Side-chain swaps in a minibinder against an archaeal thioredoxin-like protein

The starting design is an 81-residue minibinder that lays its first helix and a strand against a thioredoxin-like fold domain-containing protein from Archaea. All structures and outcomes here are computed, and none has been tested by experiment.

Target sequence: MHNAKISSHRLPHVPHRLELFISNCPLCRKTRAMIELGKCAGCSFTIHDLSKNFYAVEELVKKYQIRSVPTLIIDGKIKIEGVPTFTFICDENLYRILEEKYAFNP

Starting binder sequence: MEEKIIEILFDLGFGNEDDFYIFLRYFFRHIQKKEKEKGKKIDYHFEYDKKGKIKFIFENMEKKEAKKILKESKKELEKIQ

Folding the sequences together gives this model.
Amino acid sequence: MHNAKISSHRLPHVPHRLELFISNCPLCRKTRAMIELGKCAGCSFTIHDLSKNFYAVEELVKKYQIRSVPTLIIDGKIKIEGVPTFTFICDENLYRILEEKYAFNP
Amino acid sequence: MEEKIIEILFDLGFGNEDDFYIFLRYFFRHIQKKEKEKGKKIDYHFEYDKKGKIKFIFENMEKKEAKKILKESKKELEKIQ
């Protein structure tokens, strides 16, 4: 019997691109840990550390108008500033709610 | 043990958001220099209000040192205006 549980568990329908902008701070470390625990396997997660190589991220910082850290950008169209006040568990209902609340035009 | 948290509301003085990003460039350079001198990382974060004011939170840095870095970074920005 083929184990369908493995093939159906955590299958992404739509992979999401997660980008977290941080500095060296406890709030940023908390936010990073939250996202690492809640993201699904098909999503990409990139850390943009402004404190390590600002030159390398400056164009993205300008593009997304990053005004505070931590800030999470999802799919280039959702911007969440500060430590998220919601539980980050990757499912499509979460992303629909986040798009309704936090959509932005870069 | 209680961590000392320093909050500074810094007036950058400009309405142009591009100036904020240039200011950050100098700020991170100065912070990295101070980290080298101390041999330790400095904990900080910020929030820009889009009107020329930045709230900085520092956790392992004295207020006088933090203010000096912010003022020096603003002076660097002013030299290129």
């Amino acid at each position: 019997m083929h184990n369908a549980k493995i093939s159906s568990h955590r299958l992404p329908h739509v992979p999401h691109r997660l980008e977290l902008f941080i500095s060296n701070c406890p709030l940023c470390r908390k936010t990073r840990a939250m996202i690492e625990l809640g993201k699904c396997a098909g999503c990409s997660f990139t850390i943009h550390d402004l404190s390590k190589n600002f030159y390398a991220v400056e164009e993205l910082v300008k593009k997304y108008q990053i005004r505070s850290v931590p800030t999470l950008i999802i799919d280039g169209k959702i911007k969440i500033e500060g430590v998220p006040t919601f539980t980050f568990i990757c499912d499509e209902n979460l992303y629909r709610i986040l798009e309704e609340k936090y959509a932005f035009n870069p | 043990m209680e961590e000392k948290i320093i909050e500074i509301l810094f007036d950058l003085g400009f309405g142009n958001e591009d100036d904020f990003y240039i200011f950050l460039r100098y700020f991170f350079r100065h912070i990295q220099k101070k980290e080298k001198e101390k041999g330790k990382k400095i904990d900080y974060h910020f929030e820009y209000d889009k009107k020329g004011k930045i709230k900085f939170i520092f956790e392992n840095m004295e207020k006088k040192e933090a203010k000096k870095i912010l003022k020096e970074s603003k002076k660097e920005l002013e030299k290129i205006q």

From the helix, binder Y21 rests on target V61 and K62, while binder L24, R25 and F28 gather around target F54. Along the strand, binder Y44, F46 and Y48 form backbone hydrogen bonds with target N24, V69 and R67, respectively. Salt bridges join binder E17, R25 and D43 to target R67, E58 and R29, in that order. Every swap is in the binder, and each variant is built on and compared with the best design so far, called the reference.

With E59→Y introduced, the predicted affinity of the binder for the target rises. The glutamate, in a binder loop, packs against target P26, and the tyrosine keeps that partner. A flat aromatic ring probably suits the nonpolar face of proline better than a charged carboxylate does. This variant becomes the reference.

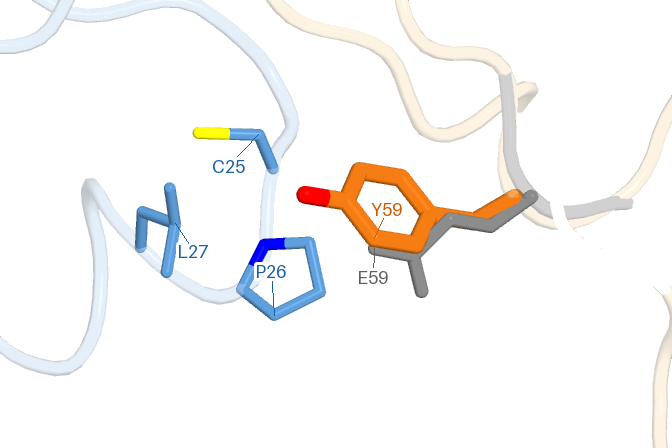
E59→Y beside target C25, P26 and L27, with the old side chain in gray, the new one in orange and target residues in blue. Only one of the repeated predictions is pictured each time, with dashes for its possible hydrogen bonds; a bond that most other predictions lack is treated as absent in the text.

The swap L24→I brings a large decline in predicted binding. Both side chains reach from the helix to target F54. Elsewhere, binder H45 gains a hydrogen bond to the target V69 backbone and loses contact with target L27. These changes do not readily explain so large a loss, although isoleucine branches close to the backbone and may fit the helix or the F54 ring less well. Leucine stays.

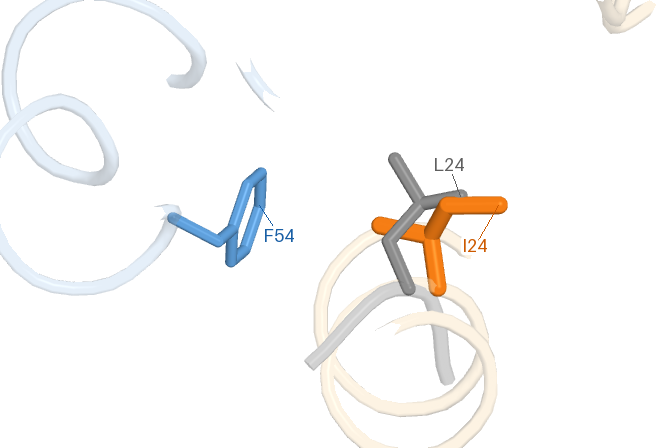
L24→I beside target F54.

For K50→A, the model expects binding to hold. The loop lysine lies against target R67, placing like charges close together. Alanine removes that pairing and still touches the arginine, so the repulsion apparently costs little, perhaps because a flexible lysine can turn its charge toward solvent. The reference keeps K50.

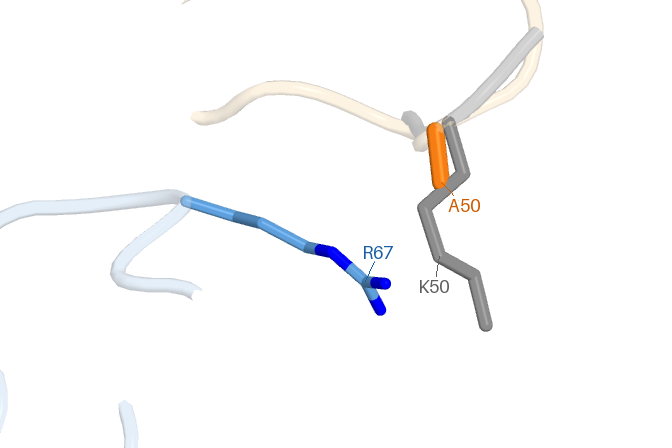
K50→A beside target R67.

Together, F46→L and Y48→W are predicted to be strongly unfavorable for binding. In the reference, binder F46 sits among target L50, R67, S68 and V69, and binder Y48 lies along target R67. The variant cannot be placed reliably on the target, so its contacts are unknown. Leucine may underfill the first site or tryptophan may crowd the second, and neither swap is kept.

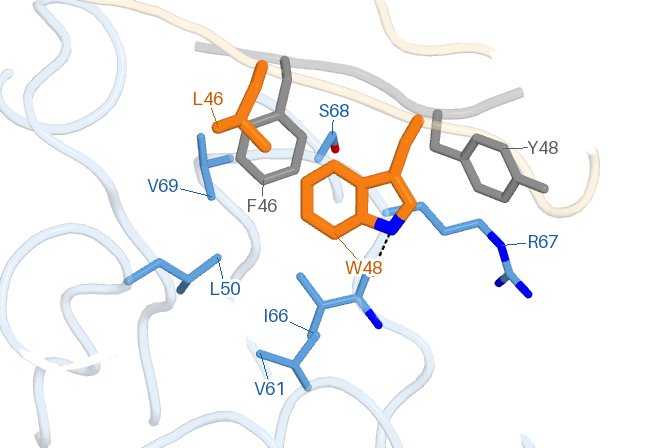
F46→L and Y48→W with target L50, V61, I66, R67, S68 and V69.

The next variant combines R25→Y and D43→T, and the predicted result is much weaker binding. Tyrosine retains the arginine's packing on target F54 but cannot replace its salt bridge to target E58. Threonine touches target C25 and P26, giving up the aspartate's hydrogen bond to target N24 and salt bridge to target R29. Lost charge pairing is a plausible cause, though the share of each swap is unknown. Both are dropped.

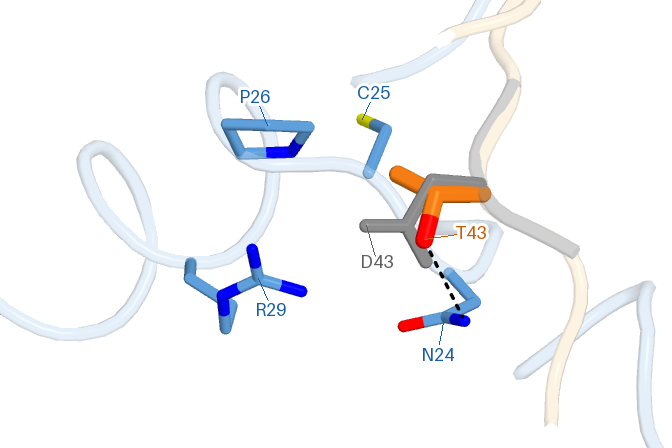
D43→T with target N24, C25, P26 and R29.

With F46→N and Y59→M introduced, modelled affinity falls sharply. Asparagine puts a small polar group where the phenyl ring meets target L50 and V69, and methionine replaces the ring on target P26. The model finds no dependable binding arrangement. Loss of nonpolar packing could be responsible, but it cannot be traced to one position, and the reference stands.

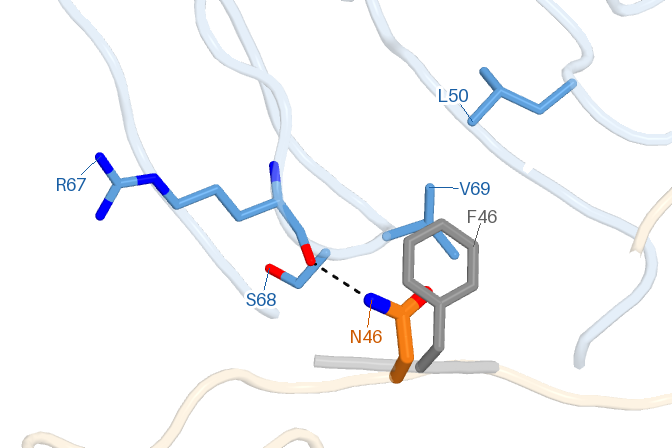
F46→N with target L50, R67, S68 and V69.

Making R25→F and Y48→F together leads to a steep decline in computed binding. The first swap removes the charge that pairs with target E58, while the second removes only a hydroxyl from the ring on target R67. The position of this binder on the target is uncertain. Suspicion falls on the lost arginine as the larger chemical change, though its effect is not isolated. Neither swap is carried forward.

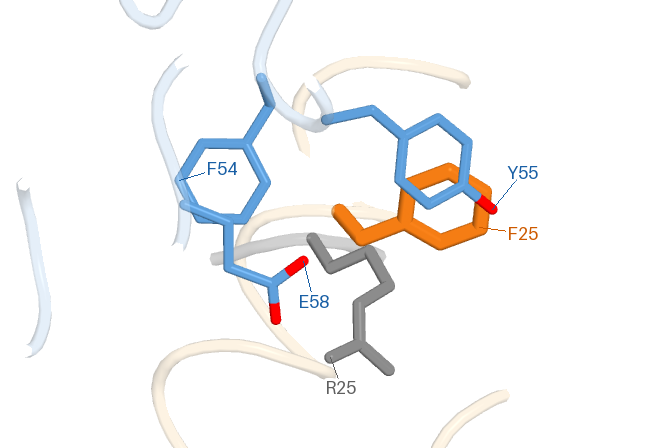
R25→F with target F54, Y55 and E58.

For Y21→D, the model expects binding to fall a long way. The tyrosine covers target V61 and K62, whereas aspartate touches only K62 and brings a negative charge near target E58. The salt bridge from binder D43 to target R29 also disappears. This part of the target helix seems to need a broad, uncharged side chain, and tyrosine is retained.

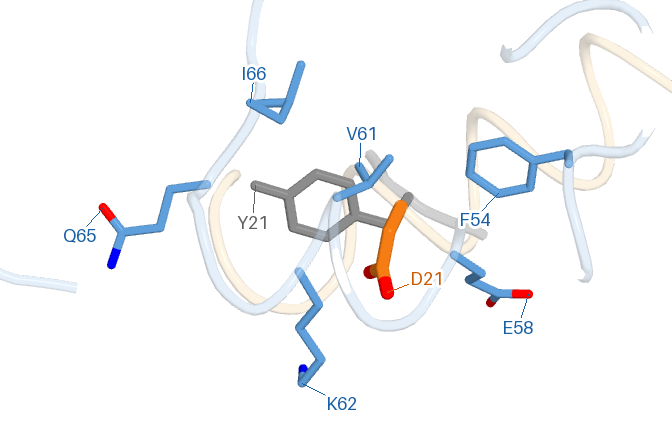
Y21→D with target F54, E58, V61, K62, Q65 and I66.

Y48→E is predicted to be roughly neutral for binding. Glutamate preserves the backbone pairing and packing with target R67, and adds a salt bridge to it and a hydrogen bond between the binder backbone and target S68. However, it lies near the like charge of target E81. Binder I54 now meets target R67, while binder E17 and F20 stop packing on it and binder E47 leaves target S68. Gains and losses may cancel, and the ring at position 48 appears dispensable. The reference keeps tyrosine.

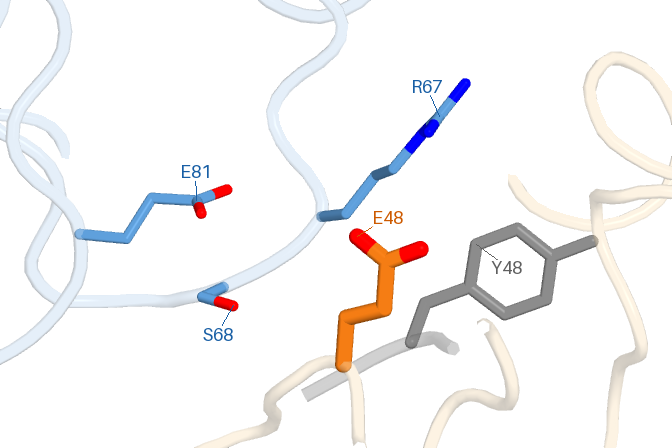
Y48→E with target R67, S68 and E81.

A variant carrying F20→W, L24→Q and F28→Y is predicted to bind far more weakly. Tryptophan only grazes target I66 and R67, where phenylalanine packs on R67. Glutamine still meets target F54, and tyrosine keeps target L50 and F54 but loses S51. Binder E17 also stops packing on target R67. Added polar groups may suit this largely nonpolar patch poorly, but no single swap can be blamed. All are discarded.

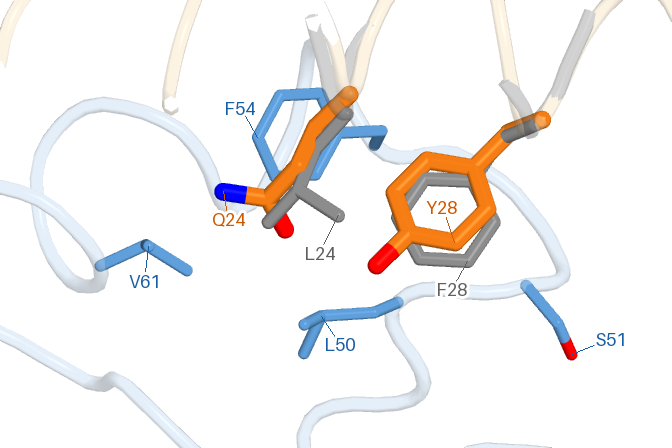
F28→Y and L24→Q with target L50, S51, F54 and V61.

With F20→I, I42→T and Y48→L introduced, predicted affinity drops steeply. Threonine keeps the backbone hydrogen bond to target N24, and leucine keeps both the pairing and packing with target R67. Isoleucine at 20, however, has no lasting target contact, and binder E17 no longer packs on R67. Binder H45 again gains the bond to target V69, this time losing target C25. Thinner packing around target R67 may contribute, but Y48→E loses similar contacts at little predicted cost, so the explanation is incomplete. The reference is unchanged.

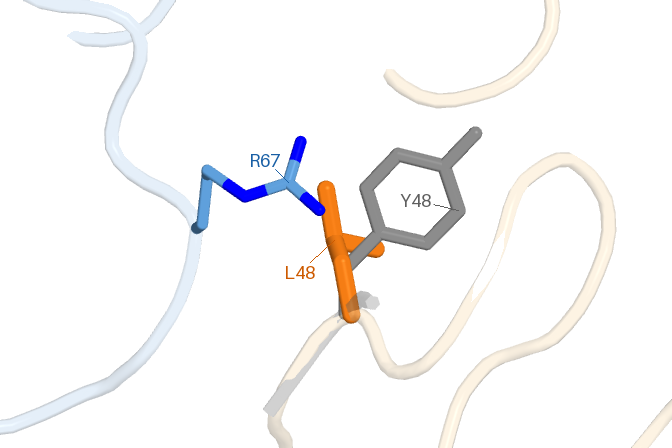
Y48→L beside target R67.

The paired swaps Y44→Q and F46→Q produce a large decline in modelled binding. The backbone hydrogen bonds to target S23, N24 and V69 all survive. What disappears is the packing of binder Y44 on target S23 and of binder F46 on target L50, R67, S68 and V69. Binder E17 also loses its salt bridge to target R67. Backbone pairing alone seems insufficient along this strand, and both rings are retained.

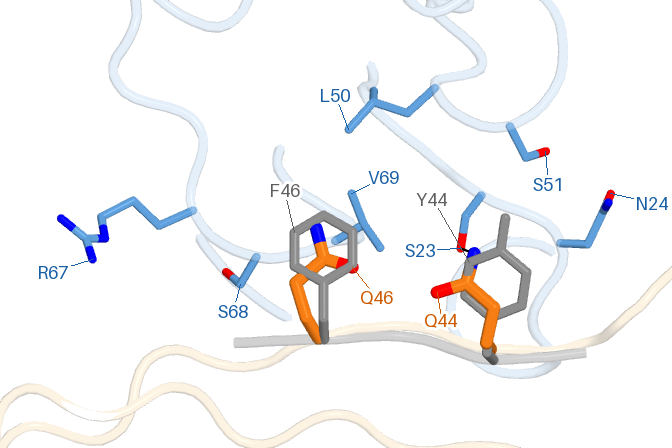
Y44→Q and F46→Q with target S23, N24, L50, S51, R67, S68 and V69.

For Q32→K with H45→R, the model expects binding to rise. Lysine hydrogen-bonds to the backbone of target S51 and K52, as glutamine does. Arginine keeps the histidine's packing on target C25 and L27 and adds a hydrogen bond to the target V69 backbone, while binder Y44 gains one to target S51. Histidine makes the V69 bond in two poorer variants, each time losing a packing partner, so arginine may help by being long enough to do both jobs. The credit belongs to the pair, which enters the reference.

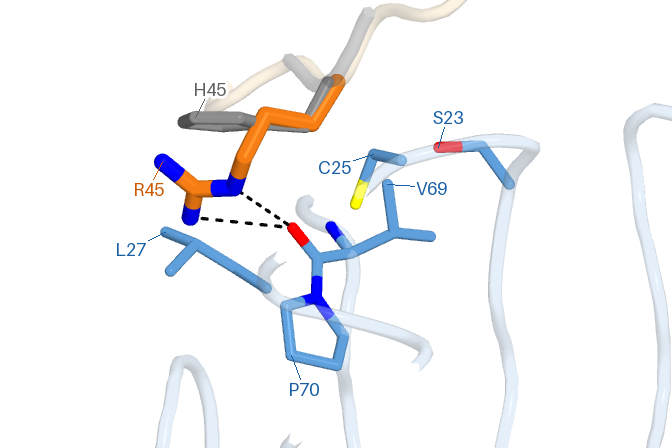
H45→R with target S23, C25, L27, V69 and P70.

The combination of E17→D, R29→E and F46→R is computed to be highly unfavorable for binding. It shortens the acid that pairs with target R67, reverses the charge of binder R29, a helix residue hydrogen-bonded to target Y55, and puts a positive charge in place of the ring beside target R67. No trustworthy complex emerges, so the contacts cannot separate these effects. The swaps are dropped.

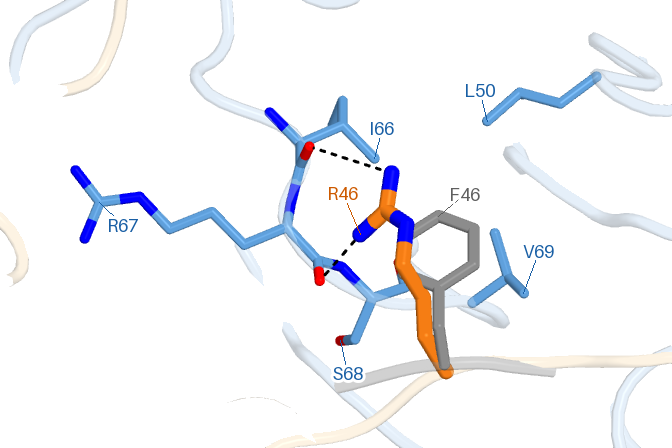
F46→R with target L50, I66, R67, S68 and V69.

Testing I42→L with I80→V gives essentially no change in predicted binding. In the loop before the strand, leucine only brushes target N24, and the backbone hydrogen bond seen with isoleucine is absent. Position 80, on the second binder helix, makes no sustained target contact with either side chain. These conservative swaps appear tolerated but are not adopted.

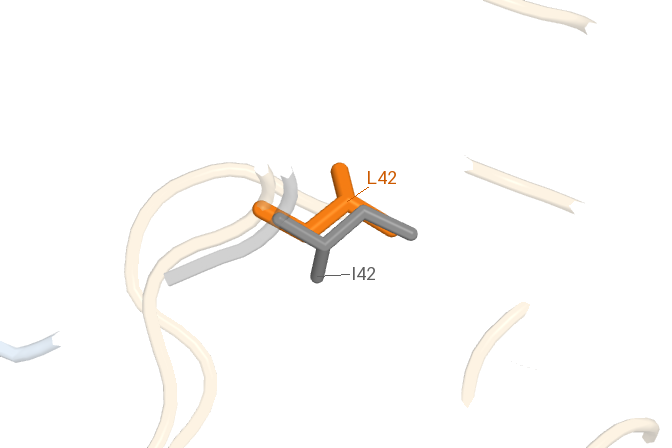
I42→L, with no target residue near enough to be drawn.

With D19→A, I42→L and D43→E introduced, predicted affinity rises. Glutamate keeps the aspartate's packing on target N24 and salt bridge to target R29, though not its hydrogen bond to N24. Leucine retains the backbone bond to target N24 here, and position 19 has no persistent target contact before or after. The contacts do not explain the gain. Alanine may stabilize the binder helix, or the longer acid may reach its partner more easily. All three swaps pass into the reference.

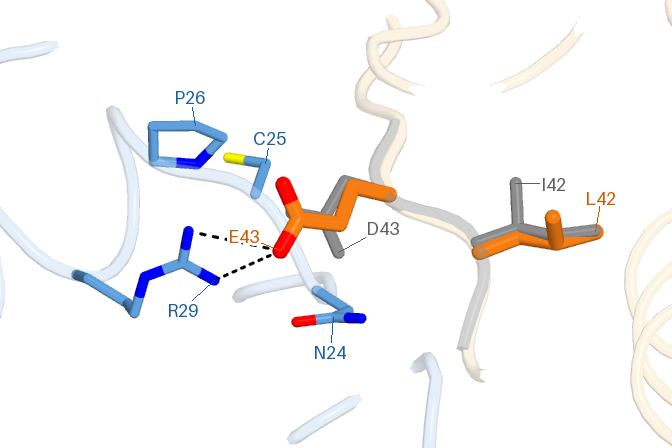
D43→E and I42→L with target N24, C25, P26 and R29.

Introducing E17→W, Y21→I and L24→Q causes a large decline in predicted binding, and the binder shifts on the target. Tryptophan packs on target L50, I66 and R67 but forfeits the salt bridge. Isoleucine meets target F54 instead of V61 and K62, while glutamine stays on F54. Binder F20, F28 and Y44 lose their packing on target R67, S51 and S23, respectively. The new contacts apparently fail to make up for those displaced, and the variant is set aside.

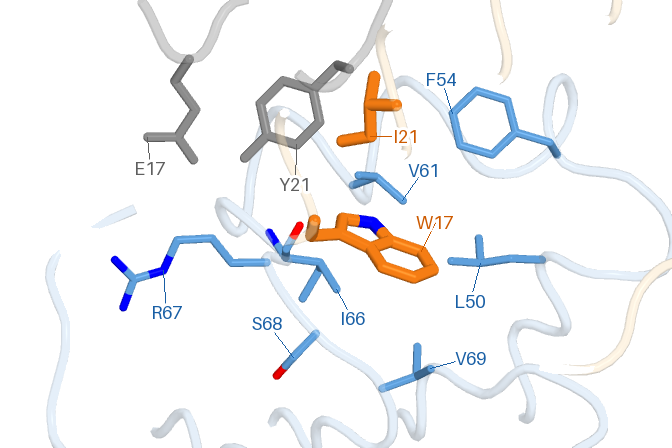
E17→W and Y21→I with target L50, F54, V61, I66, R67, S68 and V69.

The best design overall carries D19→A, Q32→K, I42→L, D43→E, H45→R and E59→Y. It is predicted to bind far better than the starting design, and its interface is modelled with confidence.

Final binder sequence: MEEKIIEILFDLGFGNEDAFYIFLRYFFRHIKKKEKEKGKKLEYRFEYDKKGKIKFIFYNMEKKEAKKILKESKKELEKIQ

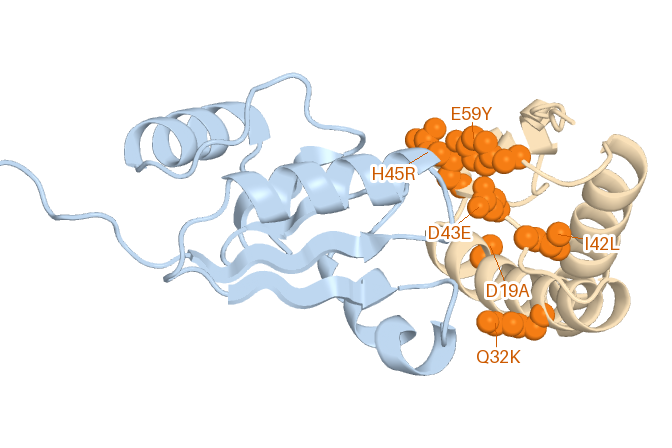
The final complex, with the target in pale blue, the binder in pale orange and side chains that differ from the start as orange spheres.

For this target, the predictions favor a strand paired with the target backbone through binder positions 44, 46 and 48, next to a helix that covers target F54 and V61. Single swaps support tyrosine at 21 on target V61 and K62, leucine at 24 on target F54, and tyrosine at 59 on target P26. Phenylalanine at 46 also looks central, since every variant replacing it fares far worse, although each carries other swaps. Combined swaps likewise support keeping rings at 20, 28 and 44.

Around this core, the favored binder residues are an acid at 17 for target R67, arginine at 25 for target E58, an acid at 43 for target R29, and long basic side chains at 32 and 45 that reach the target backbone. Position 48 accepts glutamate and position 50 accepts alanine, neither with a predicted gain. The changes to avoid are a short acid at 21 near target E58, isoleucine at 24 and, more tentatively, removing established salt bridges or placing polar side chains against target L50, F54 and V69.